The target is a TetR/AcrR family transcriptional regulator from Sphingomonadaceae, possibly just one domain of the protein.

Target sequence: MNGRAGVATARAARSDGKTRLILAAEQLFAKGGIDGVSLREIAAAAGQGNHHAVQYHFGSREGLVHAIFVHRMQQMEARRGEMLAAAEAAGRLSDARAIVEIIFLPQLELPGQRDNHSYAYFLLLYLLRNDGRDFGDFGAELPPNIARALQLLRQRLDFLPEHIAQRRLVTACFMFLNMLTAYADDRVRSSDDESFEDAVDDTLGQIVLATCMPLGSARV

The starting binder is a 94-residue minibinder: SEVDELYKEALEFAKEAMNIFKILKENEGSDGEDIELMKKRLKEDKEILKELIKMIKENGGSKEELKKKIKEEFKDIFSEDQFDFLFEVIDEVD

Folding the sequences together gives this model.
């Protein structure tokens, strides 16, 4: 009994420290670039007394980058499960718009993200960096609900060669991330005529059309 | 299952212990506040790992299965001397 209580206490303390590093890293990478921020700066920002905290928790910068992705994907899983269940009950699991909403909208509900979109900036910078190691899904098994949603979208794209379907899915990610980052910085500062909700709705519509369009008849 | 969750926890502490072992080895002969904090943390991680192993055994798991999971999870990440260090810690548990 005491051993289990001692382990639970230690696990909670380690998990809290790891989470602080992940969140600090996401914010700093979003502002300074994934390669533009030192691991020591991240440790300091997370309130860690040891300059090597990132190294011993995550092994490397790459391990920390992966941990950010995993952390945020787990946070979205419950919401995606709810949306999948609702879409199934409504007979909409083959509806491309419903599937695209399940994939992208949960990101808007991530804690602390509505004002600065630090995860959106982080993910955009990661994709542009083209690290090459994680194949766009960060190399690990995806949690079940996002994996199901992506499978459903892939089924809507079964008329395409695999490489084109993959390219369109990556393009869809860039479209959504660009809208979030542009709205947070430029459109909020430059225009009052469009609500955030309108911008999201329009962008999701564009994503559905661009992703699901027939293979062009004029193409060789 | 409960034992599968215990294995996952043990893997996290094993990873941290092996990372600290490498850092301390690369800084052998050094002293300073950072090094002493890492030595203290390594000691804590070893004790936590030993308690997790006892819980794994109580729930039907084994040290041999844990070692296998550690090798599978980290074979491309850690060196043989990091595995030797960790397996010695694991073997200290009856």
């Amino acid at each position: 009994m005491n051993g289990r209580a001692g382990v639970a206490t230690a696990r909670a303390a380690r998990s809290d420290g790891k989470t602080r590093l992940i969140l600090a890293a996401e914010q700093l990478f979003a502002k300074g670039g994934i390669d533009g921020v030192s691991l020591r700066e991240i440790a300091a920002a997370a309130g860690q007394g040891n300059h090597h905290a990132v190294q011993y928790h995550f092994g490397s910068r790459e391990g920390l980058v992966h941990a950010i992705f995993v952390h945020r994907m787990q946070q979205m899983e419950a919401r995606r499960g709810e949306m999948l269940a609702a879409a199934e009950a409504a007979g909409r699991l083959s509806d491309a718009r419903a599937i695209v909403e399940i994939i992208f909208l949960p990101q808007l509900e991530l804690p602390g993200q509505r004002d600065n979109h630090s995860y959106a900036y982080f993910l955009l910078l990661y994709l542009l960096r083209n690290d090459g190691r994680d194949f766009g899904d960060f190399g690990a098994e995806l949690p079940p609900n996002i994996a199901r949603a992506l499978q459903l979208l892939r089924q809507r794209l079964d008329f395409l060669p695999e490489h084109i379907a993959q390219r369109r899915l990556v393009t869809a990610c860039f479209m959504f991330l660009n809208m979030l980052t542009a709205y947070a910085d430029d459109r909020v500062r430059s225009s009052d005529d469009e609500s955030f909700e309108d911008a999201v709705d329009d962008t999701l519509g564009q994503i559905v059309l661009a992703t699901c369009m027939p293979l062009g008849s004029a193409r060789v | 299952s409960e034992v599968d969750e215990l294995y996952k926890e043990a893997l996290e502490f094993a990873k941290e212990a092996m990372n600290i072992f490498k850092i301390l080895k690369e800084n052998e002969g050094s002293d300073g506040e950072d090094i002493e904090l890492m030595k203290k943390r390594l000691k804590e991680d070893k004790e936590i790992l030993k308690e997790l192993i006892k819980m794994i055994k109580e729930n039907g798991g084994s040290k041999e299965e844990l070692k296998k999971k550690i090798k599978e999870e980290f074979k491309d990440i850690f060196s043989e001397d990091q595995f030797d260090f960790l397996f010695e810690v694991i073997d200290e548990v009856d």

The site has two parts. A helix near the target's N-terminus presents Arg4, Val7, Ala10, Arg11 and Arg14, a mix of positive charges and small nonpolar side chains. A loop and short helical stretch add Asn50, His51, His52, Gln55, Tyr56 and His57. The binder meets both with its first two helices. Every structure and binding outcome here comes from prediction, and none has been measured.

## Round 1: E9V

Glu9, in the binder's first helix, lies against target Arg11 and forms a salt bridge with it. With E9V, the modelled interaction gets stronger. Valine keeps the contact with Arg11, while binder Glu12 picks up the salt bridge and binder Asp34 settles against target Asn50. Valine probably suits the arginine's hydrocarbon stem, leaving a neighbour to handle its charge. E9V is carried forward.

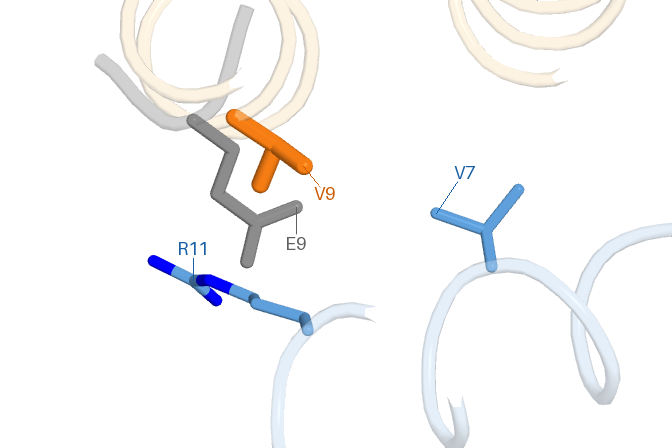
E9V near target Val7 and Arg11, with the old side chain in gray, the new one in orange and target residues in blue. Only one of the repeated predictions is pictured each time, with dashes for its possible hydrogen bonds; some don't hold up in repeat predictions, and the text doesn't count them.

## Round 2: E16Q

Binder Glu16, in the first helix, pairs with target Arg14 and rests against Tyr56. E16Q makes the modelled interaction much weaker, and no reliable binding pose emerges. Glutamine has nearly the same shape but no charge, so the salt bridge is the likely loss. Glu16 stays.

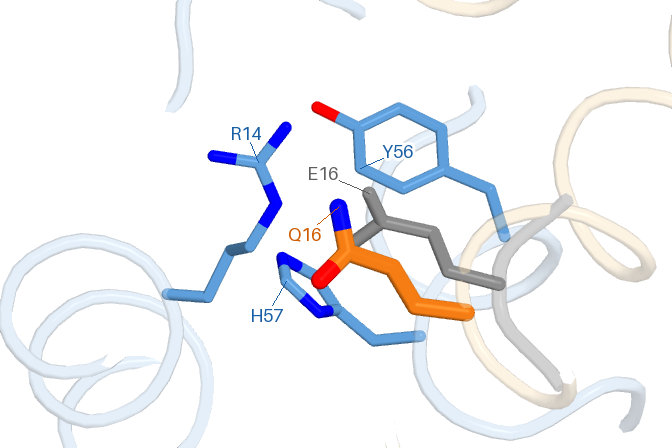
E16Q laid onto the earlier pose, beside target Arg14, Tyr56 and His57.

## Round 3: M38Y, R41I and E51A

These edits all fall in the binder's second helix. Met38 touches target His52 and Tyr56, Arg41 lies along Arg14 and Tyr56, and Glu51 only grazes Gly3 and Val7. The modelled interaction is far weaker, with no dependable pose. Added bulk at 38, lost reach at 41 or lost charge at 51 could each contribute, but this round cannot separate them. None is kept.

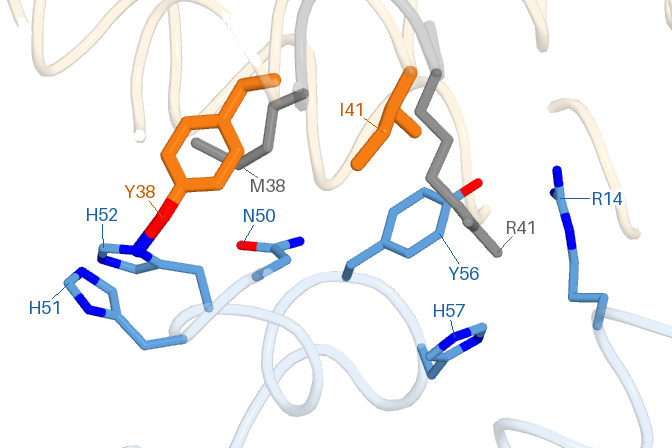
M38Y and R41I with target Arg14, Asn50, His51, His52, Tyr56 and His57.

## Round 4: E51Q

Binder Glu51, with its faint touch on target Gly3 and Val7, now changes alone. E51Q sharply weakens the modelled interaction and leaves the binder's placement uncertain. Such light contacts do not explain the result, though longer-range attraction to the arginine-rich helix may matter. Glu51 remains.

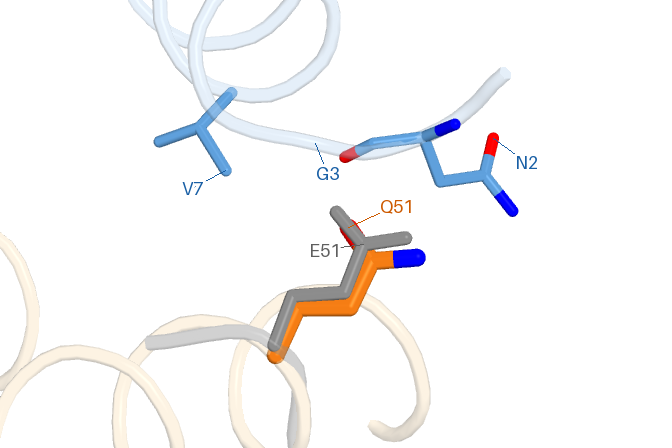
E51Q superimposed on the earlier pose, near target Asn2, Gly3 and Val7.

## Round 5: R41V

Binder Arg41 lies against target Tyr56 and Arg14, close to the latter's like charge. R41V removes that charge, and the modelled interaction gets weaker. Valine scarcely reaches either residue, although binder Leu37 gains contact with target Asn50, and binder Glu51 with Val7. The long side chain's packing seems to be worth more than any repulsion costs, and Arg41 is retained.

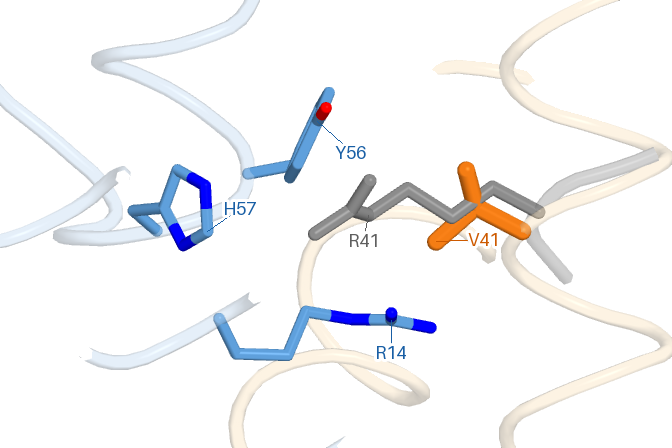
R41V beside target Arg14, Tyr56 and His57.

## Round 6: F13M

Phe13, in the binder's first helix, covers target Ala10, Arg11 and Arg14. After F13M the modelled interaction is much weaker, and no pose can be trusted. Methionine is hydrophobic too, but probably cannot replace a broad, rigid, nonpolar ring against the arginine side chains. The edit is dropped.

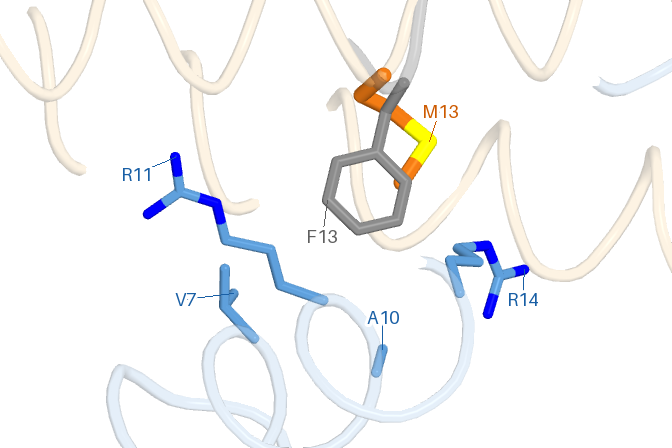
F13M placed on the earlier pose, with target Val7, Ala10, Arg11 and Arg14.

## Round 7: E12W

Binder Glu12 has held the salt bridge to target Arg11 since round 1. Substituting tryptophan greatly weakens the modelled interaction, leaving no convincing pose. Losing the charge pair is a plausible cause, and the large ring may also be hard to accommodate. Glu12 stays.

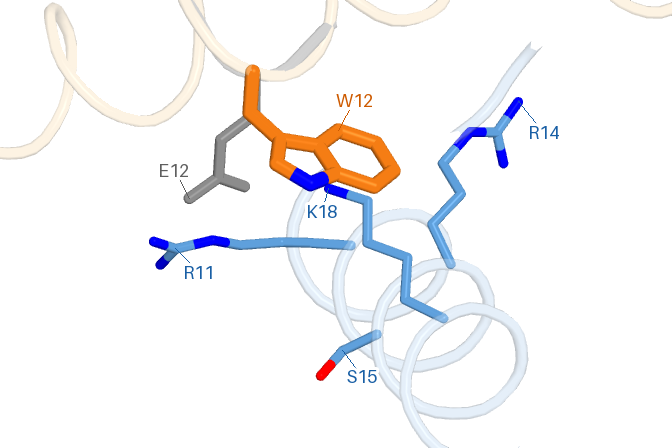
E12W overlaid on the earlier pose, near target Arg11, Arg14, Ser15 and Lys18.

## Round 8: D45V

From the second helix, binder Asp45 forms a salt bridge with target Arg14. D45V gives a far weaker modelled interaction and no settled placement. Unlike position 9, this spot does not tolerate valine, perhaps because it meets an arginine's charged tip. The edit is discarded.

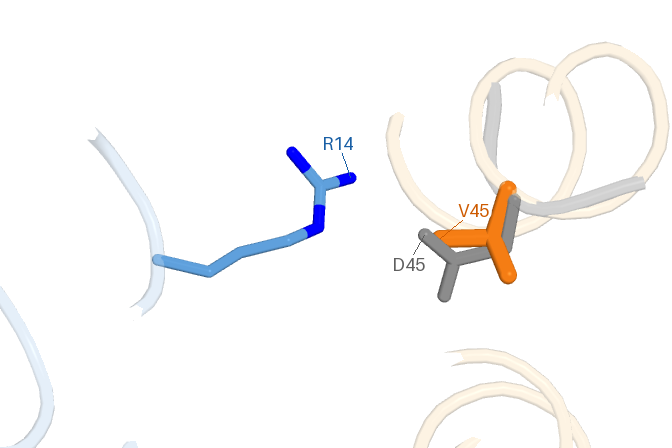
D45V laid onto the earlier pose, next to target Arg14.

## Round 9: E16Q, I23L and L37H

Binder Glu16 contacts target Arg14 and Tyr56, Ile23 sits against His52, Gln55 and Tyr56, and Leu37 just brushes Asn50. With all three edited, the modelled interaction becomes much weaker and the pose is unresolved. E16Q had this effect alone, so we learn little about the other two edits, except that they do not rescue it. All are set aside.

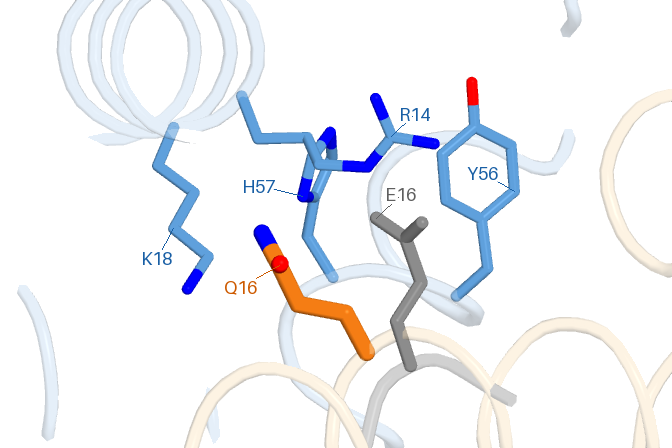
E16Q on the earlier pose, with target Arg14, Lys18, Tyr56 and His57.

## Round 10: E44H

Binder Glu44, a helical turn from Arg41, also pairs with target Arg14. E44H weakens the modelled interaction severely, and no credible pose is found. Histidine is mostly neutral and presumably cannot stand in for the carboxylate. With rounds 2 and 8, this suggests that the acids around Arg14 are not redundant. Glu44 is kept.

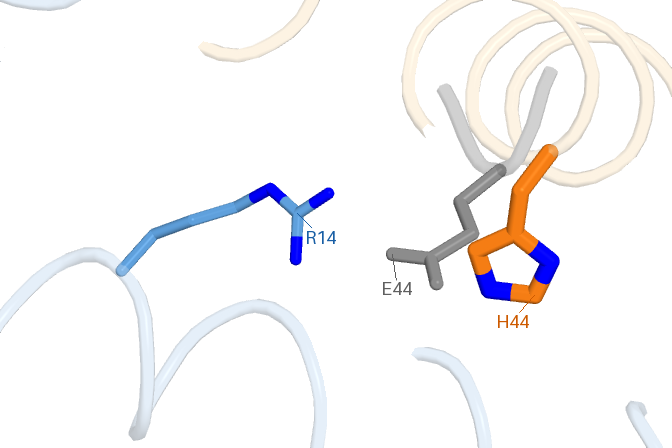
E44H superimposed on the earlier pose, beside target Arg14.

## Round 11: R41P

This round returns to binder Arg41 and its contacts with target Arg14 and Tyr56. Proline here makes the modelled interaction weaker. Like valine, it hardly meets either residue, while binder Met38 gains contact with target Asn50. Proline can also strain a helix, but lost reach would account for both substitutions. Arg41 again stays.

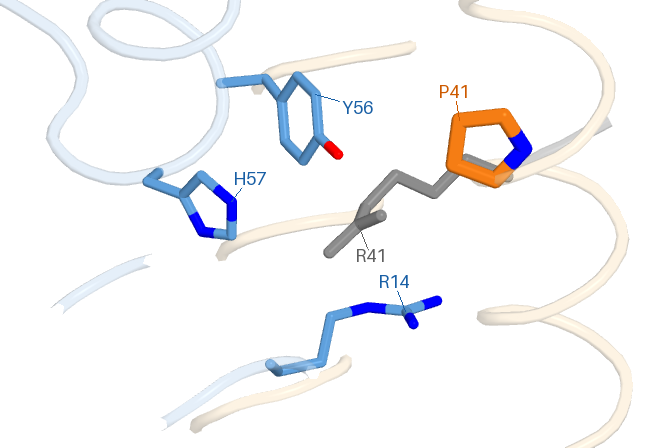
R41P near target Arg14, Tyr56 and His57.

## Round 12: L37Q

Leu37, in the binder's second helix, makes only glancing contact with target Asn50. The modelled interaction strengthens with L37Q. Glutamine forms a hydrogen bond to Asn50, and an amide is probably a better partner than a hydrocarbon for this polar loop residue. L37Q joins E9V in the best design so far.

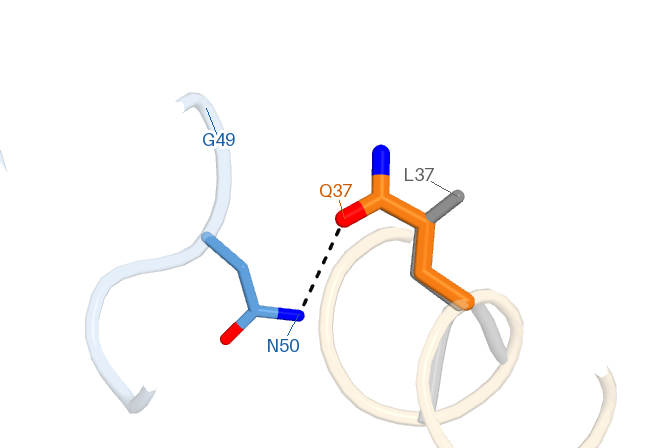
L37Q beside target Gly49 and Asn50.

## Round 13: K8E, G32D and M38L

Binder Lys8, in the first helix, and Gly32, in a loop, have no lasting contact with the target, while Met38 rests on target His52 and Tyr56. Together, the edits yield a stronger modelled interaction. Leu38 keeps those contacts and also touches Asn50. Glu8 and Asp32 make no persistent contacts, and a salt bridge from binder Glu5 to target Arg11 is lost. Leucine may fit better, or extra negative charge may suit this positive site, but no edit can be credited alone. All three are carried forward.

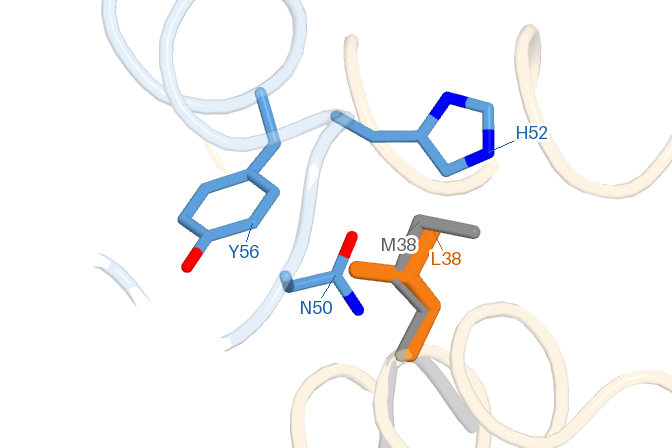
M38L with target Asn50, His52 and Tyr56.

## Round 14: E2L

Glu2, at the start of the binder's first helix, forms a salt bridge with target Arg4. With E2L the modelled interaction is essentially unchanged. Leucine lies against Arg4 instead, so nonpolar contact apparently offsets the lost charge pair at this edge of the site. The edit is not adopted.

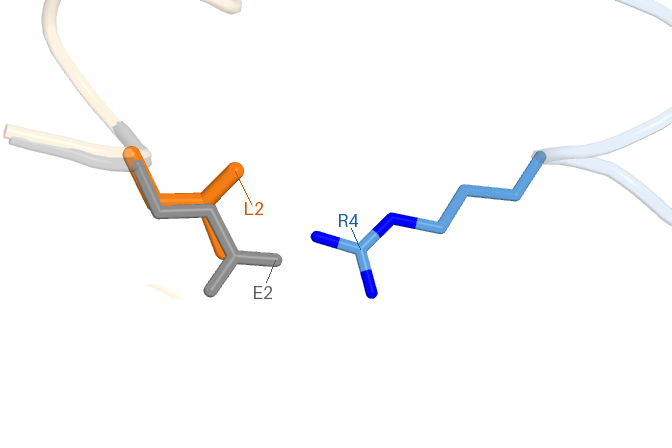
E2L next to target Arg4.

## Round 15: F13H, I20V and E58D

Binder Phe13 covers target Ala10, Arg11 and Arg14, Ile20 touches Tyr56, and Glu58 has no regular partner on the target. The combination leaves the modelled interaction far weaker. His13 only skims Arg14, Val20 still meets Tyr56, and Asp58 remains out of contact. Binder Glu12 and Glu16 give up their salt bridges to Arg11 and Arg14 for target Lys18, and Glu16 also leaves Tyr56. Given round 6, losing phenylalanine is the likeliest cause, though F13H is not tested alone. None of the edits is kept.

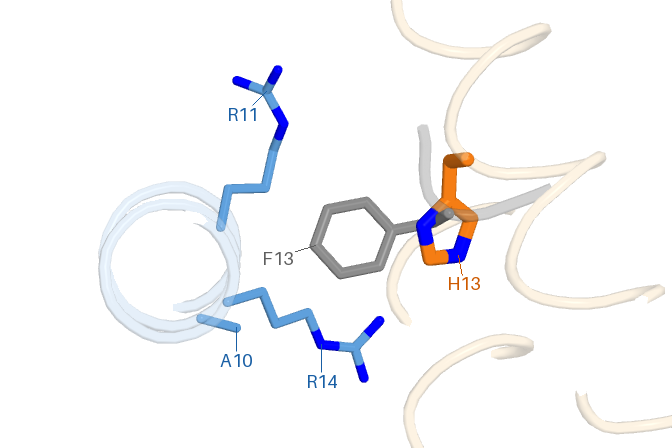
F13H near target Ala10, Arg11 and Arg14.

## What the target wants

The best design overall comes from round 13 and carries K8E, E9V, G32D, L37Q and M38L. Its modelled interaction is far stronger than the starting design's, and its interface is predicted with confidence.

Final sequence: SEVDELYEVALEFAKEAMNIFKILKENEGSDDEDIEQLKKRLKEDKEILKELIKMIKENGGSKEELKKKIKEEFKDIFSEDQFDFLFEVIDEVD

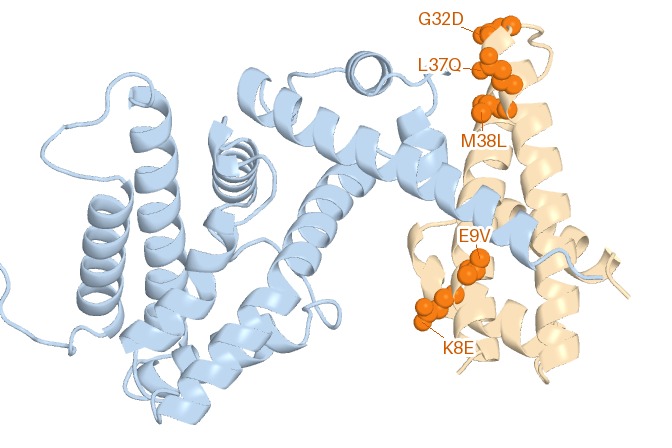
The final complex, with the target in pale blue, the binder in pale orange and the side chains that differ from the start as orange spheres.

The predictions favor acids at binder positions 16, 44 and 45 around target Arg14, and at 12 facing Arg11. They favor phenylalanine at 13, valine at 9 against Arg11, and a long side chain at 41 that reaches Arg14 and Tyr56. Glutamate is preferred at 51, for reasons the contacts leave unclear, while position 2 accepts glutamate or leucine.

On the other half of the site, the predictions favor a hydrogen-bonding side chain at 37 for target Asn50. Binder Ile20, Ile23 and Leu38 provide nonpolar contact around target Tyr56, although none is varied alone.

The changes to avoid, by these predictions, are neutralizing the acids at 12, 16, 44, 45 or 51, replacing Phe13, and shortening Arg41 to relieve an apparent charge clash.